Biochemist: The target is a bacterial N-acetyltransferase domain-containing protein: MEAVLDIWLRATLKAHDFIDASFWQSQVDNMRHLYLPASQSYVIEQDAQVQGFYSLHEDRLAALFVAPECQGQGLGKRLLAHARTLRSVLNLGVYKNNTASCAFYRAQGFVVIREQTDEQTGQREYLMRSVAP

The starting nanobody, numbered sequentially along its chain, is: QVQLVESGGGLVQPGGSLRLSCAASGFTFSDHSMTWVRQAPGKGPEWIATIFKDGNTNYDDSTKGRFTISRDNAKNTLYLQMTSLKPEDTALYYCAKIDFGFSLSSPSFKIYRGPGTQVTVSS

In silico complex, binder last:
Amino acid sequence: MEAVLDIWLRATLKAHDFIDASFWQSQVDNMRHLYLPASQSYVIEQDAQVQGFYSLHEDRLAALFVAPECQGQGLGKRLLAHARTLRSVLNLGVYKNNTASCAFYRAQGFVVIREQTDEQTGQREYLMRSVAP
Amino acid sequence: QVQLVESGGGLVQPGGSLRLSCAASGFTFSDHSMTWVRQAPGKGPEWIATIFKDGNTNYDDSTKGRFTISRDNAKNTLYLQMTSLKPEDTALYYCAKIDFGFSLSSPSFKIYRGPGTQVTVSS
């Protein structure tokens, strides 16, 4: 739990610098007590150290994060490939301003289904869906 | 409009049992995971259990084996069967629908819950 929360917070602060850090800090208790427990989560480890994780909620990829020091090593692709073995179709949201993640999912065969506003942050987001394998 | 109304709480002796119910309306109940959360006075919320739409369940370790989450999709009702109750289980119990309107980079979610039902375990 704590390693996953640490990765989530550090990675999201890095990727979402267009949103105040105080917002992400305010969500830590919800992540610990509600979001992660109510999701099906899987980790990738090396030498008993968690390096990344993903979370599923129904047909949604609710979270996929790699520790910042471990990024650029294909861990995100490996986590996503594992998630696709568990669901034939995955849906996710990604902030439009997070252009690196948008590019990553397009490269992994996800397509934009629609654009919408995230009510909590006011940021525009894409809803993306995987193409069947 | 999502509405959740909990019932079945009350005063019970240690070792006793209670069955909580949550009546749901305003959404397609069978399409959604449902969750029980409790909150004791002066403490933060504590997740208890989730039942997914496929019937799979997750339980918090502290109540695993004593509490059972279930659902009746025909009646739009969520249940929590509690047994072997302890004074530490005293809390206000909420059912919750958690909507994940999620981007990959952050958990963006909305929590719908009812007013809760009080469970008091006292000798």

Structural biologist: All structures and changes in binding here are computed predictions, not measurements.

Biochemist: What do Ile98Leu and Ser103Gly do in the binder's CDR3?

Structural biologist: Ile98 grazes target Leu34, Ala38 and His57, while Ser103 rests on target Val94 and hydrogen-bonds with Gly93, backbone to backbone. Predicted binding is about the same, so the starting sequence remains the working design. The mutant cannot be placed reliably, which leaves the result unexplained.

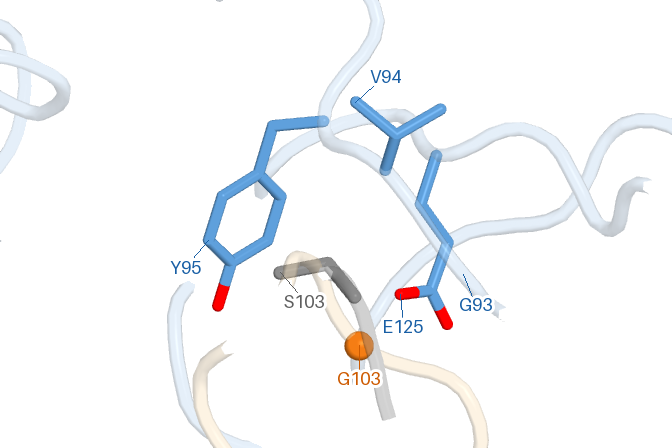
Ser103Gly, with the old side chain in gray, the new residue in orange, and target Gly93, Val94, Tyr95 and Glu125 in blue. These views use one predicted model apiece and draw its polar contacts as dashes; the text follows the consensus of the predictions, so the two can differ.

Biochemist: How about Ile98Val, Pro107Gly and Lys110Glu in the same loop?

Structural biologist: Ile98 touches the target lightly, Pro107 lies against target Trp8, Met31 and Tyr35, and Lys110 has no lasting partner. Again, predicted binding hardly moves. Val98 meets target Leu34 and makes a backbone hydrogen bond to His57, Gly107 makes one to target Gln120, and Glu110 stays unengaged. These gains may offset the packing lost at binder positions 104, 105 and 107.

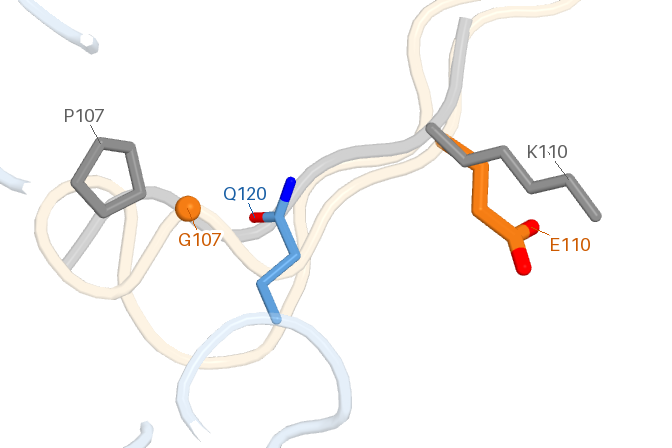
Pro107Gly and Lys110Glu with target Gln120, the old binder overlaid on the new pose.

Biochemist: And Ser33Lys, in CDR1?

Structural biologist: Ser33 hydrogen-bonds to target Glu58 through both backbone and side chain. This mutant is a poorer predicted binder. Its pose is uncertain, but lysine may be too long to replace the hydroxyl's close contact, despite carrying the opposite charge to glutamate.

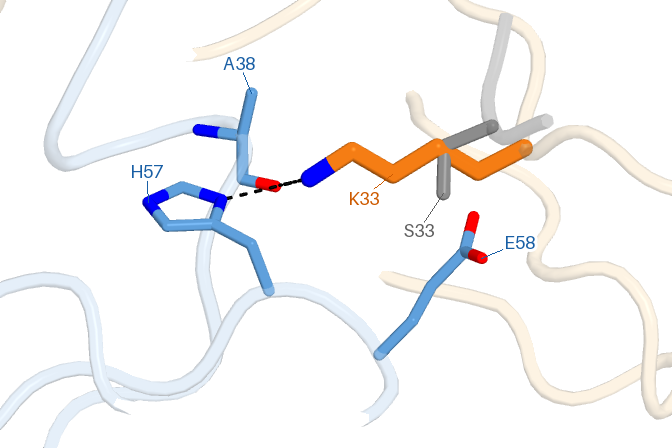
Ser33Lys with target Ala38, His57 and Glu58.

Biochemist: What does Ser103Phe do?

Structural biologist: It replaces the serine that contacts target Gly93 and Val94. Predicted binding stays level, and the substitution is not kept. Phe103 sits against target Ala62 and Ala63 instead, possibly trading a backbone hydrogen bond for nonpolar contact of similar worth.

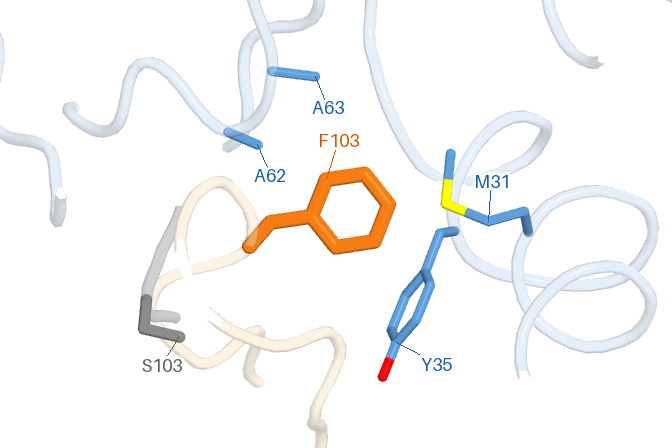
Ser103Phe with target Met31, Tyr35, Ala62 and Ala63, the old binder overlaid on the new pose.

Biochemist: What about Leu104Gly with Pro107Phe?

Structural biologist: Leu104 nestles among target Leu61, Ala63, Leu64 and Tyr105 and shares a backbone hydrogen bond with Gly93. Pro107 touches target Trp8, Met31 and Tyr35. The mutant is neither a better nor a poorer predicted binder, so the working design stands. There is no dependable pose to explain why such drastic changes are tolerated.

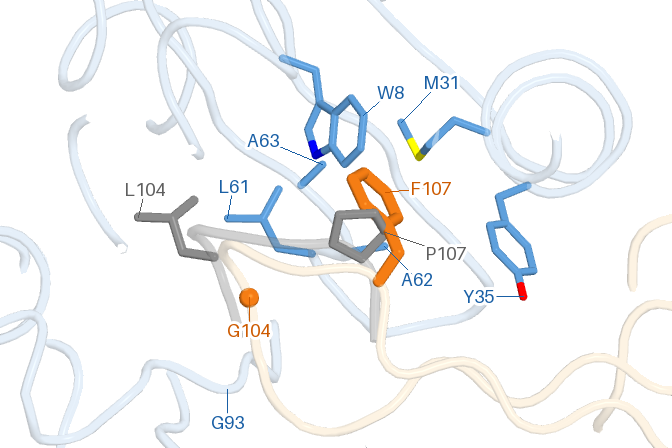
Leu104Gly and Pro107Phe with target Trp8, Met31, Tyr35, Leu61, Ala63 and Gly93.

Biochemist: Suppose Ser33Pro comes with Phe52Met in CDR2?

Structural biologist: Ser33 bonds to target Glu58, and Phe52 covers target Ala38 and Gln40. The pair gives a poorer predicted binder, with no clear placement. Proline has neither a backbone NH nor a hydroxyl to donate, and methionine lacks the flat ring, so either could be responsible.

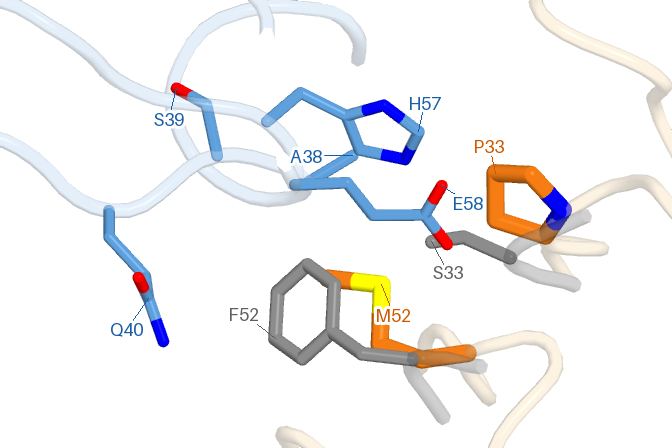
Ser33Pro and Phe52Met with target Ala38, Ser39, Gln40, His57 and Glu58.

Biochemist: And Phe100Leu together with Ser103Phe, in CDR3?

Structural biologist: Phe100 leans on target Tyr35, His57 and Ala62, and Ser103 contacts target Gly93 and Val94. This is a better predicted binder and becomes the working design. Leu100 fits against target Tyr35, Ala38 and His57, its backbone bonding to His57 and Arg60. Phe103 spans target Met31, Tyr35, Ala62 and Ala63, and the loop's backbone pairing shifts from target Gly93 to Ala62. Since Ser103Phe alone makes little difference, the smaller leucine may give the new ring room to settle.

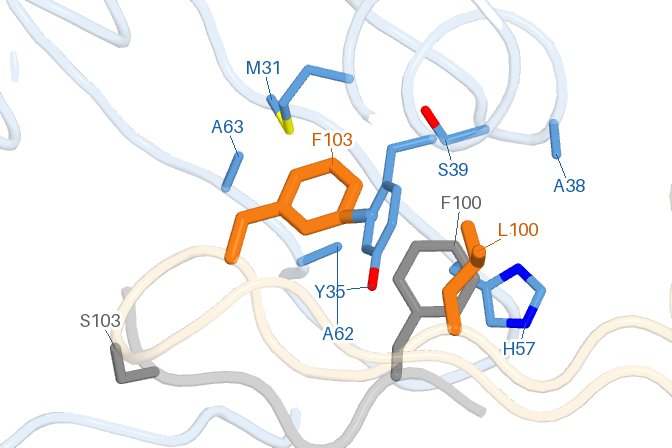
Phe100Leu and Ser103Phe with target Met31, Tyr35, Ala38, His57, Ala62 and Ala63.

Biochemist: How does Phe52Tyr fare on that background?

Structural biologist: Phe52 now lies across target Ala38, Ser39 and Gln40. Tyrosine makes a poorer predicted binder. The added hydroxyl may be hard to accommodate, though without a trustworthy pose that is conjecture.

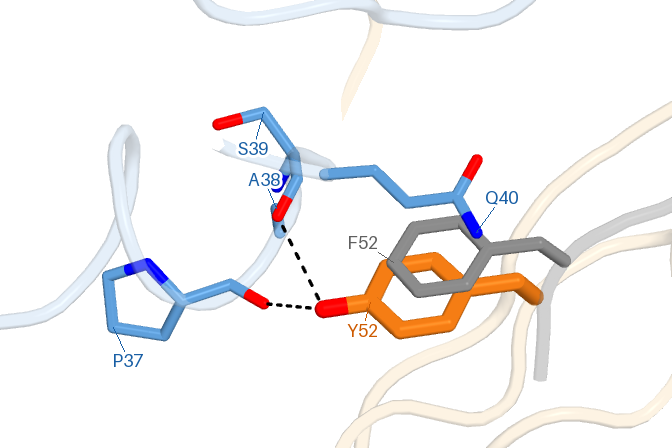
Phe52Tyr with target Pro37, Ala38, Ser39 and Gln40.

Biochemist: What about its neighbor, with Lys53Arg?

Structural biologist: Lys53 only brushes target Glu58 in the working design. The mutant is a better predicted binder, and arginine is carried forward. Arg53 rests on target Glu58 and forms a salt bridge with Asp59. Its longer reach and broad charged group probably gain more than the nearby positive charge of target Arg87 costs.

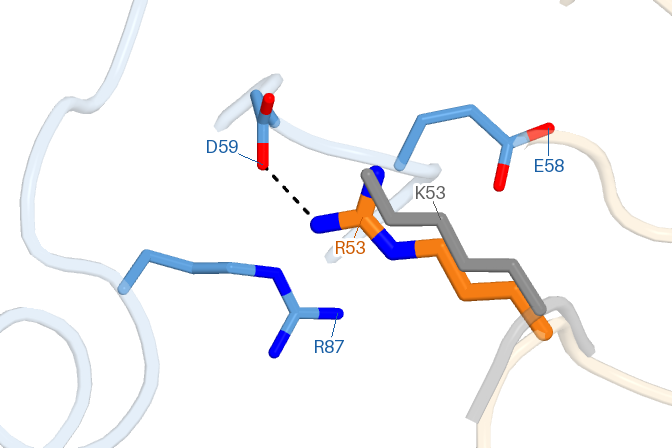
Lys53Arg with target Glu58, Asp59 and Arg87.

Biochemist: Back in CDR3, what does Leu104Thr do?

Structural biologist: Leu104 currently contacts target Ala63, Leu64, Leu92 and Tyr105. Predicted binding is essentially unchanged, so leucine stays. Thr104 still touches target Ala63, pairs with the Ala62 backbone and hydrogen-bonds to the Gly93 backbone. That polar contact may compensate for the lost hydrophobic surface.

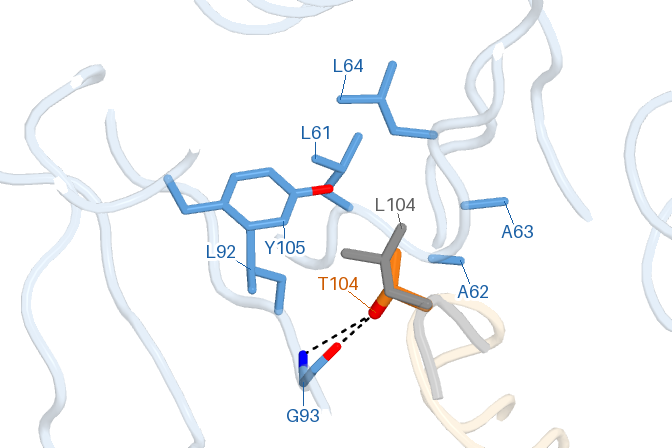
Leu104Thr with target Ala62, Ala63, Leu64, Leu92, Gly93 and Tyr105.

Biochemist: And if Ser33Asn, Gly101Lys and Leu104Thr come together?

Structural biologist: Ser33 bonds to target Glu58, the Gly101 backbone bonds to target Tyr35, and Leu104 has the same nonpolar partners. The result is a better predicted binder, and all three join the working design. Asn33 lies against target Glu58 and keeps the backbone bond, while binder His32 gains a hydrogen bond to that glutamate, although binder Asp99 also comes close to it. Lys101 just skims target Arg60, and Thr104 bonds as before. Leu104Thr alone has little effect, so the fuller contact around Glu58 is a plausible cause, but no substitution can take sole credit.

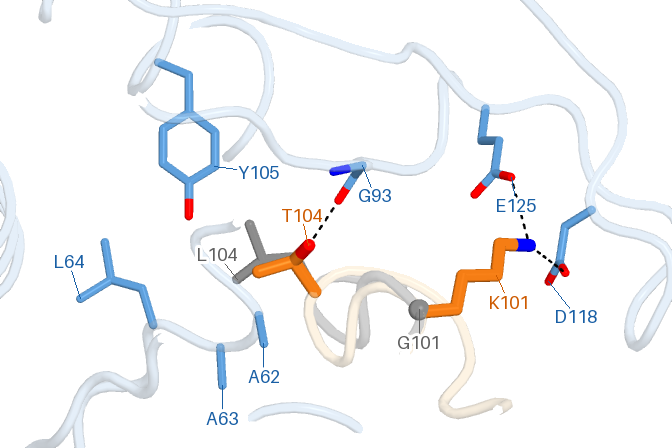
Gly101Lys and Leu104Thr with target Ala62, Ala63, Leu64, Gly93, Tyr105, Asp118 and Glu125.

Biochemist: What happens with Pro107Asn?

Structural biologist: Pro107 now sits among target Trp24, Gln27, Met31 and Tyr35, with backbone bonds to Tyr35 and Gln120. The mutant is a poorer predicted binder. Asn107 scarcely reaches target Gln120, and binder Thr104 loses its backbone pairing with target Ala62. A polar amide probably suits this largely nonpolar patch badly. Proline itself may not be essential, since glycine and phenylalanine are tolerated in the earlier combinations.

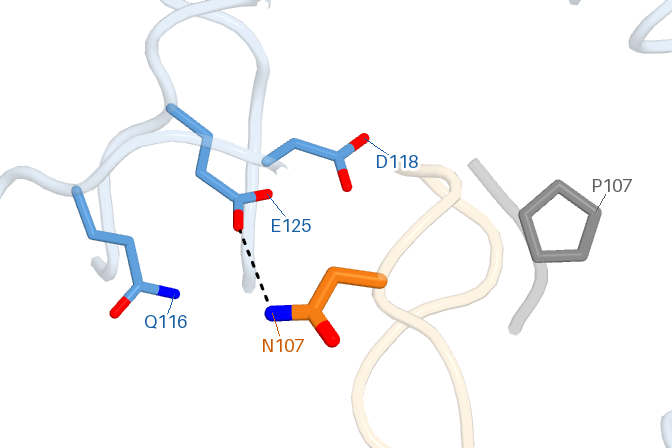
Pro107Asn with target Gln116, Asp118 and Glu125, the old binder overlaid on the new pose.

Biochemist: And Asn33Asp?

Structural biologist: Asn33 contacts target Glu58 and bonds to it through the backbone. Aspartate yields a poorer predicted binder. The backbone bond survives, but two negative charges now sit close together. With side-chain size nearly unchanged, repulsion is the likely reason.

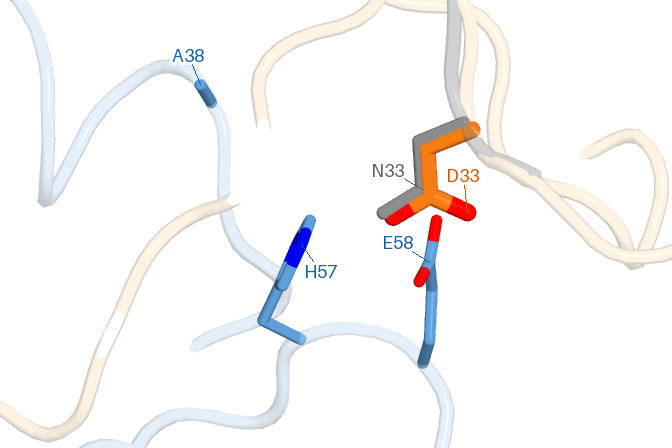
Asn33Asp with target Ala38, His57 and Glu58.

Biochemist: How about Arg53Ser and Asp54Phe in CDR2?

Structural biologist: Arg53 touches target Glu58 and bridges to Asp59, while Asp54 hydrogen-bonds to target Gln40. This is a far poorer predicted binder. Ser53 finds no stable partner, and Phe54 lies against target Arg87 instead. Losing both polar links probably outweighs that new packing, though their shares cannot be separated.

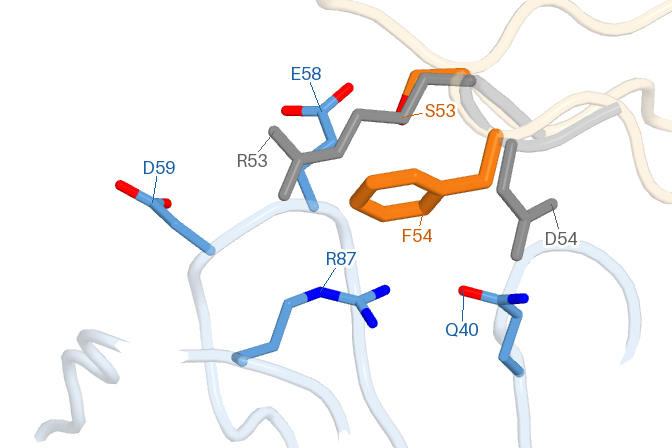
Arg53Ser and Asp54Phe with target Gln40, Glu58, Asp59 and Arg87.

Biochemist: What do Phe52Trp and Leu100Phe do?

Structural biologist: Phe52 covers target Ala38, Ser39 and Gln40, and Leu100 fits against target Tyr35, Ala38 and His57. Enlarging both makes a much poorer predicted binder. Trp52 loses target Ala38, Phe100 loses the backbone bond to target His57, and binder Pro107 lets go of target Met31 and Gln120. Extra bulk at either site may unsettle the fit more widely.

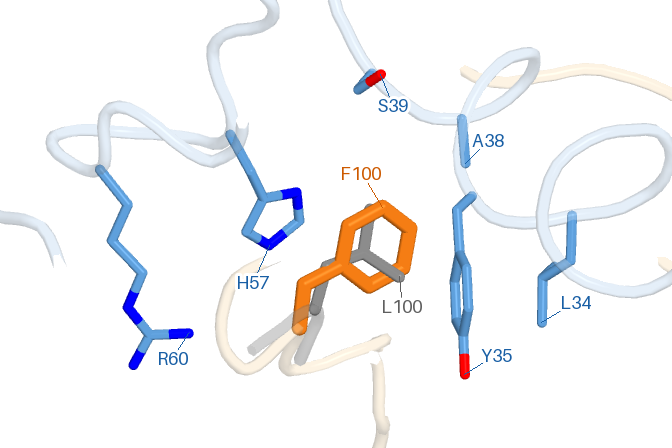
Leu100Phe with target Leu34, Tyr35, Ala38, Ser39, His57 and Arg60.

Biochemist: And Phe103Met?

Structural biologist: Phe103 contacts target Met31, Tyr35, Ala62 and Ala63 and pairs with the Ala62 backbone. The two are comparable predicted binders, so phenylalanine stays. Met103 keeps those contacts, reaches target Leu36 and adds a backbone bond to Tyr35, while binder Ser108 loses its own. The site appears to accept a sizable hydrophobic group, aromatic or not.

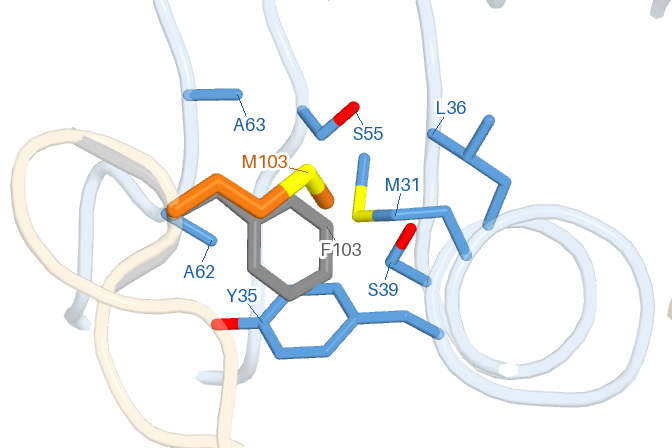
Phe103Met with target Met31, Tyr35, Leu36, Ala62 and Ala63.

Biochemist: What about Arg53Tyr?

Structural biologist: Arg53 rests on target Glu58 and forms its salt bridge with Asp59, near Arg87. With tyrosine, the nanobody is a poorer predicted binder. Tyr53 touches and hydrogen-bonds to both target Glu58 and Arg87, but the salt bridge is gone. Neutral contacts apparently do not replace that charge pair.

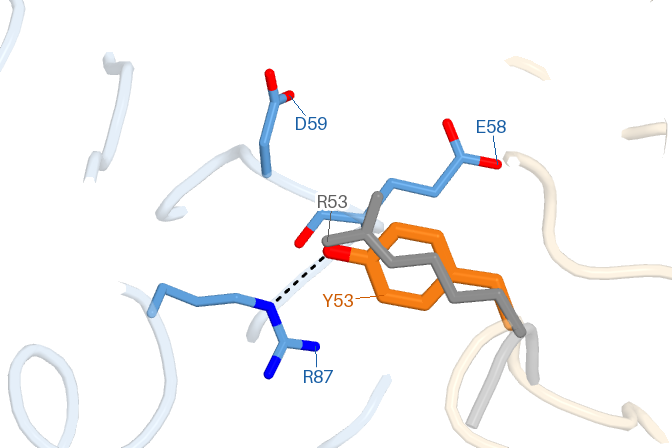
Arg53Tyr with target Glu58, Asp59 and Arg87.

Biochemist: Which design comes out best overall?

Structural biologist: The one carrying Ser33Asn, Lys53Arg, Phe100Leu, Gly101Lys, Ser103Phe and Leu104Thr. It is a far better predicted binder than the start, with moderate confidence in its modelled interface. Its sequence is: QVQLVESGGGLVQPGGSLRLSCAASGFTFSDHNMTWVRQAPGKGPEWIATIFRDGNTNYDDSTKGRFTISRDNAKNTLYLQMTSLKPEDTALYYCAKIDLKFFTSSPSFKIYRGPGTQVTVSS

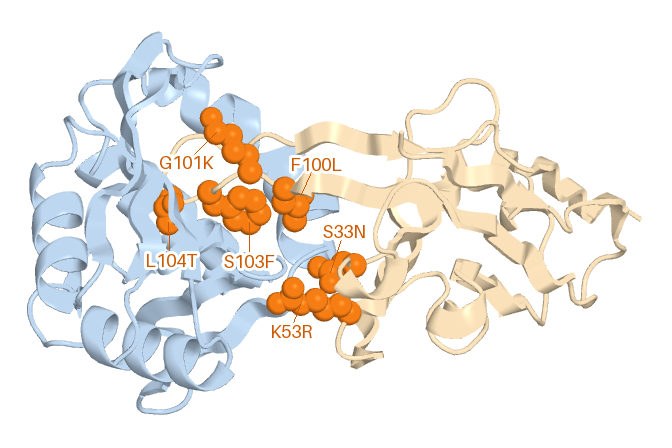
The final complex, with the target pale blue, the binder pale orange and side chains that differ from the start as orange spheres.

Biochemist: So what does this target want from a binder?

Structural biologist: The predictions favor well-sized hydrophobic CDR3 residues around target Met31, Tyr35, Ala38 and Ala62: leucine at binder position 100, paired with phenylalanine or methionine at 103, and proline at 107. Position 104 accepts leucine or threonine, with the loop's backbone bonding to target Ala62. Around the acidic target pair Glu58 and Asp59, they favor a small, neutral hydrogen-bonding residue at binder position 33 and arginine at 53. Binder Phe52 and Asp54 hold the adjoining target stretch from Ala38 to Gln40.

They disfavor lysine or aspartate at binder position 33, tyrosine at 52, asparagine at 107, enlarging 52 and 100 together, and giving up the salt bridge at 53.